# Reading an antibody interface with ClpS

The target is the bacterial ATP-dependent Clp protease adapter protein ClpS, whose residues carry no prefix here: MAAETLTLPKKKTDTRPKDDVKKQPPYHVILLNDDDHTFDYVIHMMQTLFGYPREKGYQIALEVHTKGRAIVLTTTKEHAELKRDQIHAFGPDPLLPRSKGSMSAVIEPAE

The starting antibody Fv, with heavy (H:) and light (L:) chains each numbered sequentially: VH: EVQLVESGGGLVQPGGSLRLSCAASGFTSEYDIIVWVRQAPGKGLEWVAFIILYGGNTYYADTMKGRFTISRDNSKNTLYLQMNSLRAEDTAVYYCTRSPATVPQLLVWGQGTLVTVSS VL: DIQMTQSPSSLSASVGDRVTITCSASSSVNNVYWYQQKPGKSPKPWIYRTSSLESGVPSRFSGSGSGTDFTLTISSLQPEDFATYYCQHYYNGKYTFGQGTKVEIK

A model of the two together, with the target as the first chain:
């Protein structure tokens, strides 16, 4: 319900210092288009790094290819950094001899 | 490495039909595209048609639409180009090519098969 | 639809000459792809993404350009460079080739 505003009162029992509960915004992990990688590669990487089923990996590959980029995960900043680094370490595409290295990814705050 | 071999070319009368074959050997991906390109004697390259293997969608150059049809053998790694209502201007060497869907370039080429449309 | 026009249609040059082939698109394109074809043989991928050499292509070849104007250059022509060169573009379900440039060695 878009019109429903659920304002939860601050719990009286939360006695931890406020700096201990401070939260960061979520981050997007964004895969960038690269003609040196096949759909096979993207699907395999999505399965390996994110546990996504084949069809989701295919839709991500298609979106990256057609729109230049796709959000592959939205998560905490630290987790997004790890996943970006894993993408950057995934290596060249063995099906394309011209492929020299990994695809590129960036992270961005979700808001 | 993928290798492609075209076959089925030959001499045919105007108005006739031929079916060309494109057979692949080596490792292939279901996410590849197959593109037919032709070259008339002494002329340049001309796109004919292509198929995206995943999903089976086909695309044709405007001048070929309605006369040429791509099909495939579900049990074999072979693609066909059915050519109907052939005309003298269809005389050419026909190449099949294969590339990953993300690559705008035609990477692997067969040796070509000659189609001659003559009385 | 985008048309690709190559210039010149043919040229003759001496071994050691610098040769430049142009490919002009009817509207702006991101990249072009070049092929070398020798008589009686199928085309070979030669330059991809405008400026990158395929594996095995000699370093005397280079590609450049952006927008509507693209070039293939041979810095020092060799006898084995006798061939016809084609530029190519892909957009929205269509492949488009230039008409080709035949390079002959004097």

Every structure and outcome below comes from computation, and none from a laboratory measurement.

## Step 1: L:Y48R + L:E54R

With L:Y48R + L:E54R, the variant ranks far lower than the starting design. Originally, framework residue L:Y48 lies against the target's R98, and L:E54 in CDR-L2 forms a salt bridge with it. Two arginines here plausibly repel R98, but the variant cannot be placed reliably on the target, so its contacts are unknown.

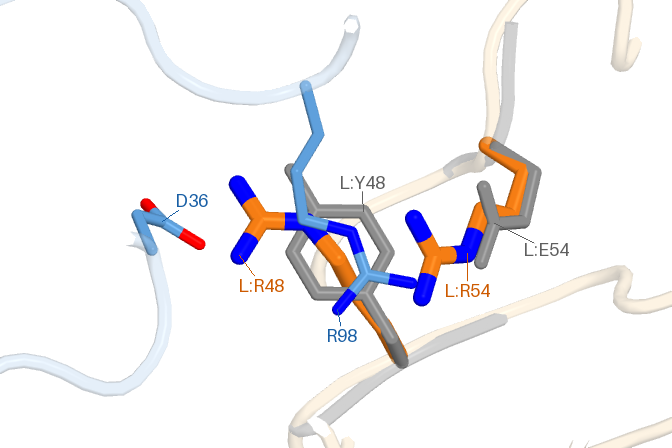
L:Y48R + L:E54R laid onto the earlier design's pose, with old side chains in gray, new ones in orange, and target residues D36 and R98 in blue. In every panel, a dashed line is a polar contact in that particular model; the text follows the consensus of the predictions, so the two can differ.

## Step 2: L:Y48I

L:Y48I alone makes the modelled interaction much weaker, and the start remains the running best. Again no trustworthy pose emerges. Since this replacement changes no charge, the tyrosine itself appears to matter, perhaps because its ring suits the flat, cationic end of R98 better than isoleucine or arginine does.

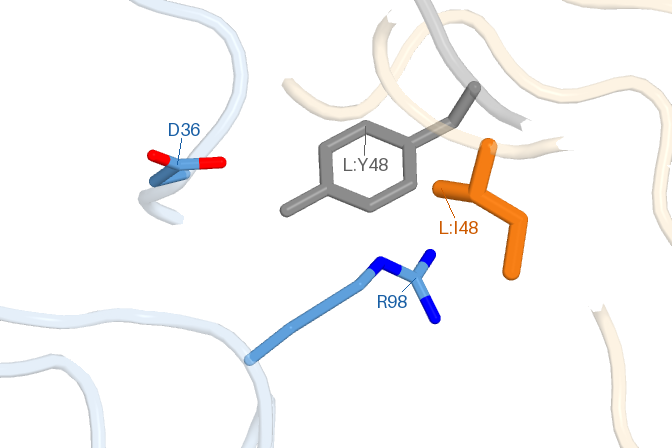
L:Y48I beside target residues D36 and R98.

## Step 3: H:T102G + H:V103L + L:G93A

The combination H:T102G + H:V103L + L:G93A ranks higher and becomes the running best. In CDR-H3, H:T102 hydrogen-bonds to the H37 backbone and rests against T38, F39 and H65, whereas glycine only grazes this patch. In exchange, neighboring H:A101 gains a backbone-to-backbone hydrogen bond with F39, while H:I52 meets Y58 and H:Y54 meets R54.

H:L103 keeps the valine's contact with L96, and L:A93, like the glycine before it, has no consistent partner. Removing the threonine side chain may let the loop settle better, though these replacements are not tested separately.

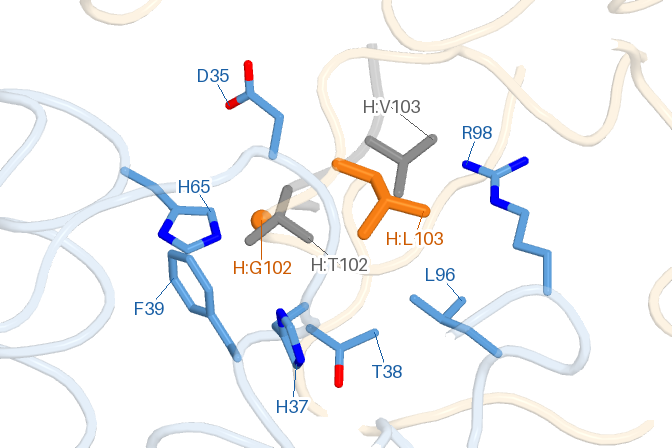
H:T102G + H:V103L among target residues D35, H37, T38, F39, H65, L96 and R98.

## Step 4: H:G102S + L:Y33L + L:R49K

H:G102S + L:Y33L + L:R49K is expected to give a weaker binder and is set aside. The serine contacts F39 and H65, and its backbone hydrogen-bonds to H65, but the bond between the H:A101 and F39 backbones disappears. L:L33 lacks the tyrosine's faint contact with D35, while L:K49 preserves the salt bridge to D36. A disturbed CDR-H3 backbone is one possible cause, but the light-chain replacements may contribute.

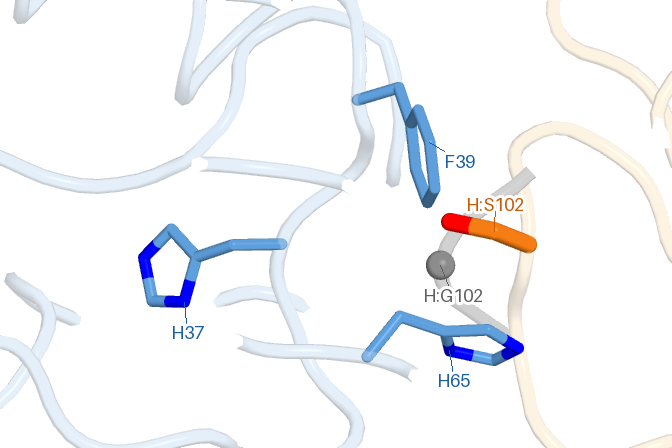
H:G102S with target residues H37, F39 and H65.

## Step 5: H:Y54K + H:A101W

After H:Y54K + H:A101W the ranking is about the same, so neither is adopted. In CDR-H2, lysine turns the tyrosine's hydrogen bond with E55 into a salt bridge and stays against Y58. H:W101 lies on T38, giving up the alanine's backbone bond to F39. New contacts form elsewhere with H65, D35 and K67, but H:Q105 and L:E54 lose their polar links to R98. The gains and losses may simply cancel.

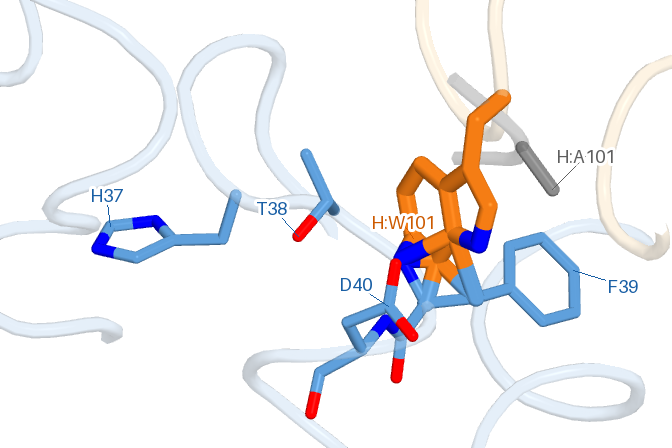
H:A101W next to target residues H37, T38, F39 and D40.

## Step 6: H:I52Y + H:A101G

The modelled interaction gets stronger with H:I52Y + H:A101G, and both join the running best. Where H:I52 touches Y58, the tyrosine spans F39, L62, H65 and T66 and hydrogen-bonds to H65. A ring bearing a hydroxyl is chemically compatible with this partly nonpolar, partly polar surface. H:G101 retains the backbone bond to F39, although H:Q105 loses its bond to R98. The benefit could come from the tyrosine's contacts, a more flexible CDR-H3, or both.

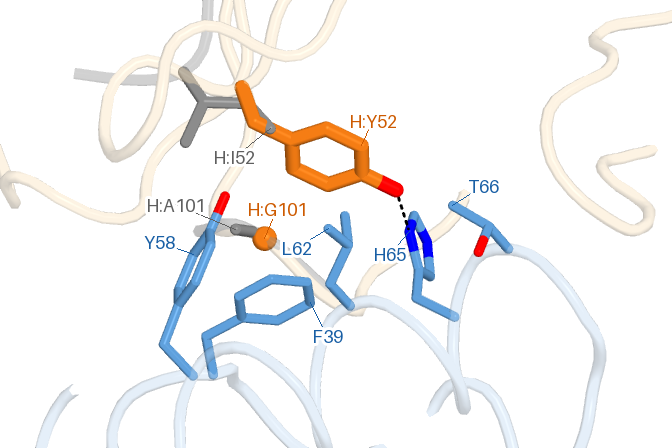
H:I52Y + H:A101G with target residues F39, Y58, L62, H65 and T66.

## Step 7: H:G102N

The single replacement H:G102N ranks far lower, so glycine stays. Asparagine presses against H37, T38 and F39, in a region that glycine merely skims. H:L103 loses contact with D36, while hydrogen bonds appear from H:Q105 to R98 and from L:Y33 to D35. These contacts alone do not explain so large a drop. A reasonable inference is that the loop fits best with no side chain here, or needs a backbone shape that glycine adopts easily.

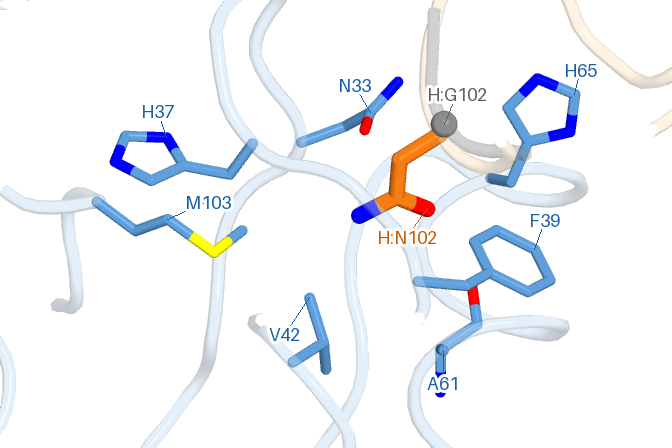
H:G102N amid target residues N33, H37, F39, V42, A61, H65 and M103.

## Step 8: H:Y52E + H:G102S + H:L103F

H:Y52E + H:G102S + H:L103F is expected to make a much weaker binder and is discarded. Glutamate holds none of the contacts of H:Y52. The serine hydrogen-bonds to the H37 backbone, but H:G101 loses its bond to F39, echoing step 4. H:F103 keeps L96 and exchanges D36 for D35 and R98. The vacated CDR-H2 patch and the side chain at H:102 are both plausible costs, and their shares cannot be separated.

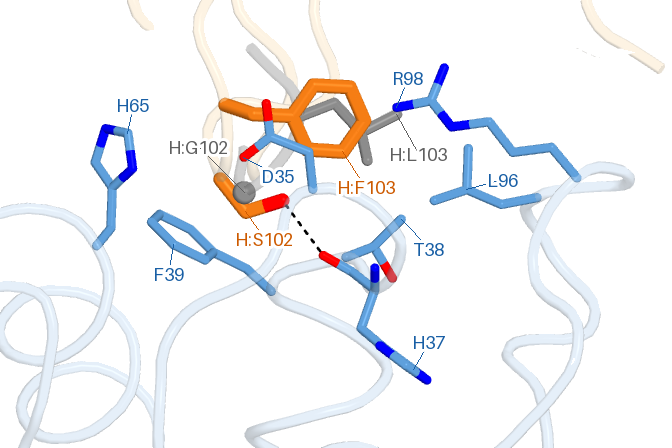
H:G102S + H:L103F near target residues D35, H37, T38, F39, H65, L96 and R98.

## Step 9: H:L103Y

H:L103Y weakens the modelled interaction, and leucine is retained. Leucine sits against D36 and L96. Tyrosine keeps L96 and reaches R98 with a hydrogen bond, but it leaves D36, and L:R49 also stops packing there. The larger ring may unsettle the fit around D36 by more than the new bond repays.

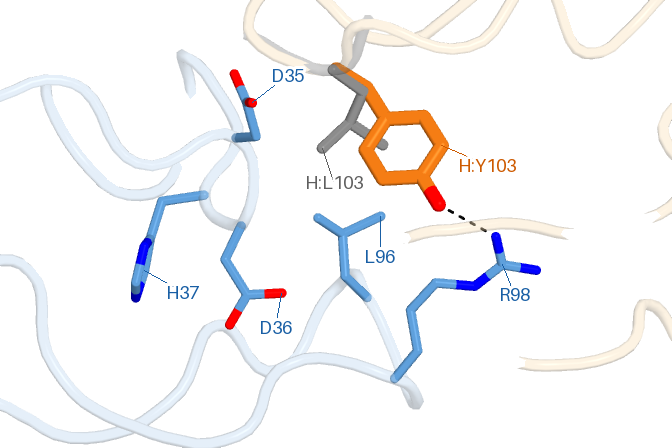
H:L103Y with target residues D35, D36, H37, L96 and R98.

## Step 10: H:P104A

With H:P104A, the design is expected to be a stronger binder and becomes the running best. Alanine rests on D35 just as proline does, so the differences lie nearby. H:L103 gives up D36 but gains a backbone hydrogen bond to H65, H:Q105 recovers its bond to R98, and L:R49 bonds to the D34 backbone. Proline's ring restricts the main chain, and removing it probably lets these polar groups align better.

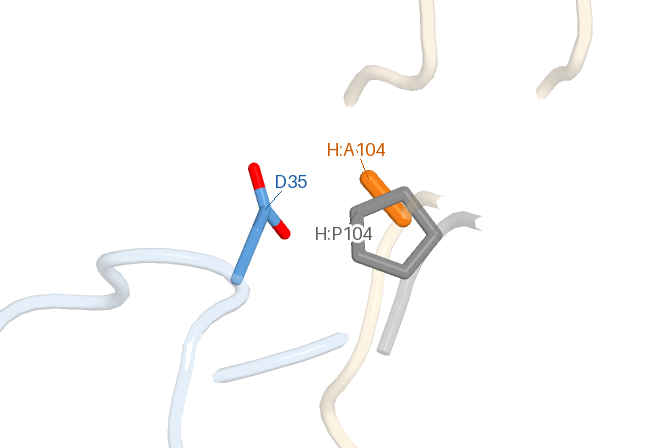
H:P104A beside target residue D35.

## Step 11: H:Y52T

H:Y52T leaves the modelled interaction essentially unchanged, and the running best keeps its tyrosine. Threonine abandons the patch formed by F39, L62, H65 and T66 and hydrogen-bonds to Y58 instead. H:N57 picks up Y58 and L62, and H:Y54 bonds to R54, while H:L103 loses its backbone bond to H65. CDR-H2 seems to have two comparable arrangements, which cautions against crediting step 6 to the aromatic ring alone.

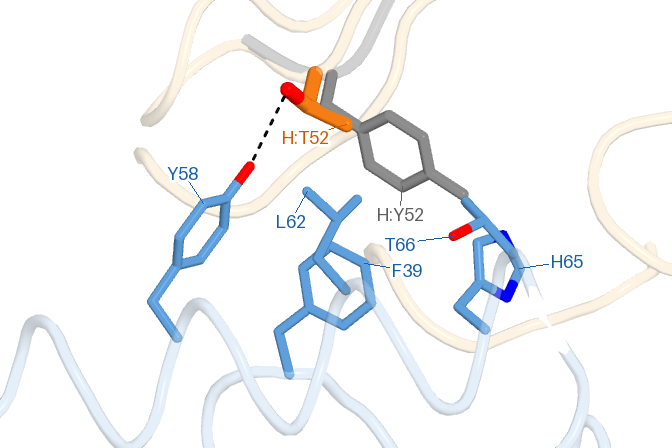
H:Y52T with target residues F39, Y58, L62, H65 and T66.

## Step 12: H:P100H

The H:P100H variant ranks about level with the running best and is not carried forward. Proline only brushes T38, whereas histidine settles against it, and H:L103 adds contacts with D36 and H37. The contacts do not reveal why this extra packing brings no predicted advantage.

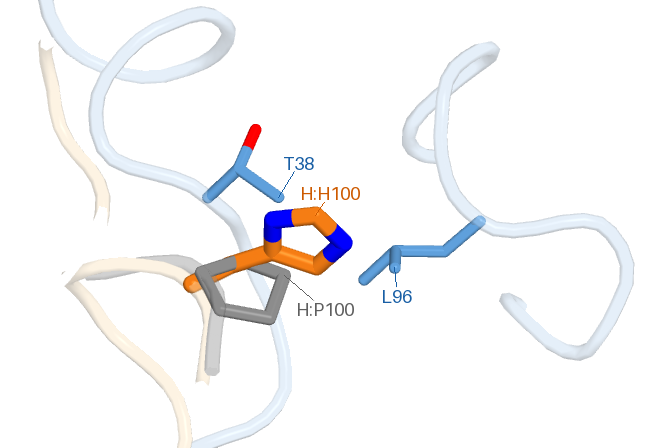
H:P100H near target residues T38 and L96.

## Step 13: L:S52N + L:N92R

L:S52N + L:N92R is expected to bind about as well as the running best, which stands. Neither residue at L:52 engages the target consistently. In CDR-L3, arginine preserves the asparagine's packing against T66 and K67 and its bond to the K67 backbone, but drops the bond to G68. Both side chains can donate hydrogen bonds, which may explain the tolerance.

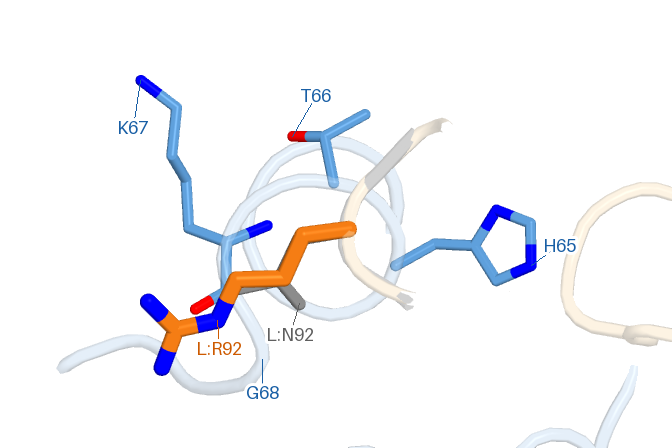
L:N92R alongside target residues H65, T66, K67 and G68.

## Step 14: H:E30P + H:N57Q + H:L103M

The ranking holds steady with H:E30P + H:N57Q + H:L103M, and none is kept. Proline removes the CDR-H1 salt bridge to R54. Glutamine, longer than asparagine, turns glancing contacts into a hydrogen bond with Y58 and packing against L62. Methionine reproduces the leucine's contact with L96 and its backbone bond to H65. Either the salt bridge contributes little, or the other replacements offset its loss.

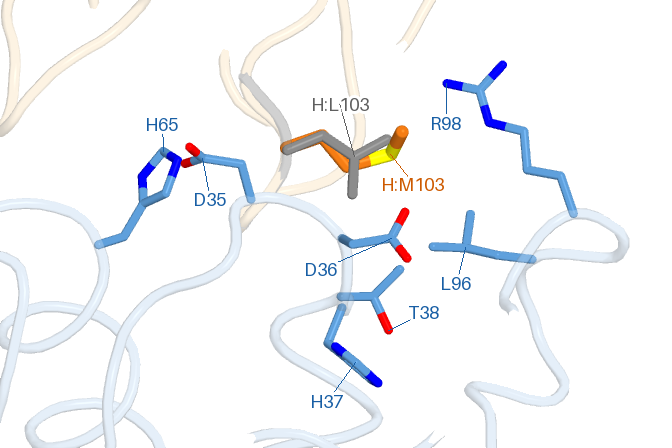
H:L103M among target residues D35, D36, H37, T38, H65, L96 and R98.

## Step 15: H:G101V + H:L103I

With H:G101V + H:L103I, the modelled interaction gets far weaker, and the pair is dropped. Valine touches F39 and H65, and isoleucine still meets L96, but the backbone bonds from H:101 to F39 and from H:103 to H65 both vanish. L:R49 also loses its D34 bond and its packing against D36.

Both new side chains branch close to the backbone and may distort the loop. Neither can be blamed alone, since earlier designs accommodate tryptophan at H:101 and valine at H:103.

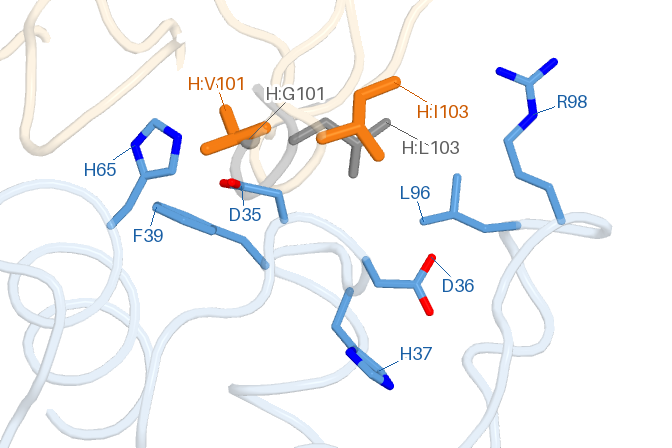
H:G101V + H:L103I with target residues D35, D36, H37, F39, H65, L96 and R98.

## What the predictions favor against ClpS

The overall best is the design from step 10, carrying H:I52Y + H:A101G + H:T102G + H:V103L + H:P104A + L:G93A. It ranks far higher than the start, and its interface is predicted with confidence.

Its sequence: VH: EVQLVESGGGLVQPGGSLRLSCAASGFTSEYDIIVWVRQAPGKGLEWVAFIYLYGGNTYYADTMKGRFTISRDNSKNTLYLQMNSLRAEDTAVYYCTRSPGGLAQLLVWGQGTLVTVSS VL: DIQMTQSPSSLSASVGDRVTITCSASSSVNNVYWYQQKPGKSPKPWIYRTSSLESGVPSRFSGSGSGTDFTLTISSLQPEDFATYYCQHYYNAKYTFGQGTKVEIK

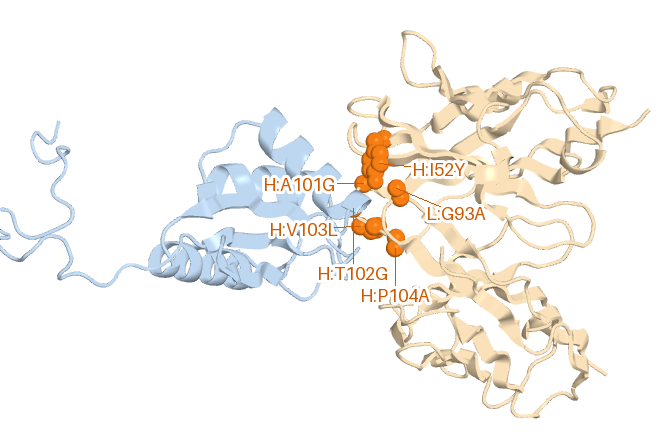
The whole final complex, with ClpS in pale blue, the binder in pale orange, and side chains that differ from the start as orange spheres.

The predictions favor a CDR-H3 that brings its backbone to F39 and H65. Glycine is preferred at H:102, glycine serves well at H:101, and alanine outranks proline at H:104, beside D35. At H:103, an aliphatic side chain such as leucine, or apparently methionine, suits L96.

Around the target's charged loops, they favor aromatic L:Y48 and acidic L:E54 at R98, supported by H:Q105, and a positive side chain at L:49 facing D36. Tyrosines cover much of the helical surface: H:Y31 lies on F39, D40, I43 and Y58, H:Y54 meets R54, E55 and Y58, and H:Y52, H:Y59 and L:Y90 gather around H65 and T66. Threonine does about as well at H:52, while H:Y31, H:Y59 and L:Y90 remain untested.

The clearest things to avoid are losing the ring at L:48, asparagine at H:102 and tyrosine at H:103. Combined replacements also argue, less directly, against arginines facing R98, glutamate at H:52, serine at H:102, and valine at H:101 paired with isoleucine at H:103. In these predictions, a well-seated CDR-H3 backbone appears to count for more than extra side-chain contacts.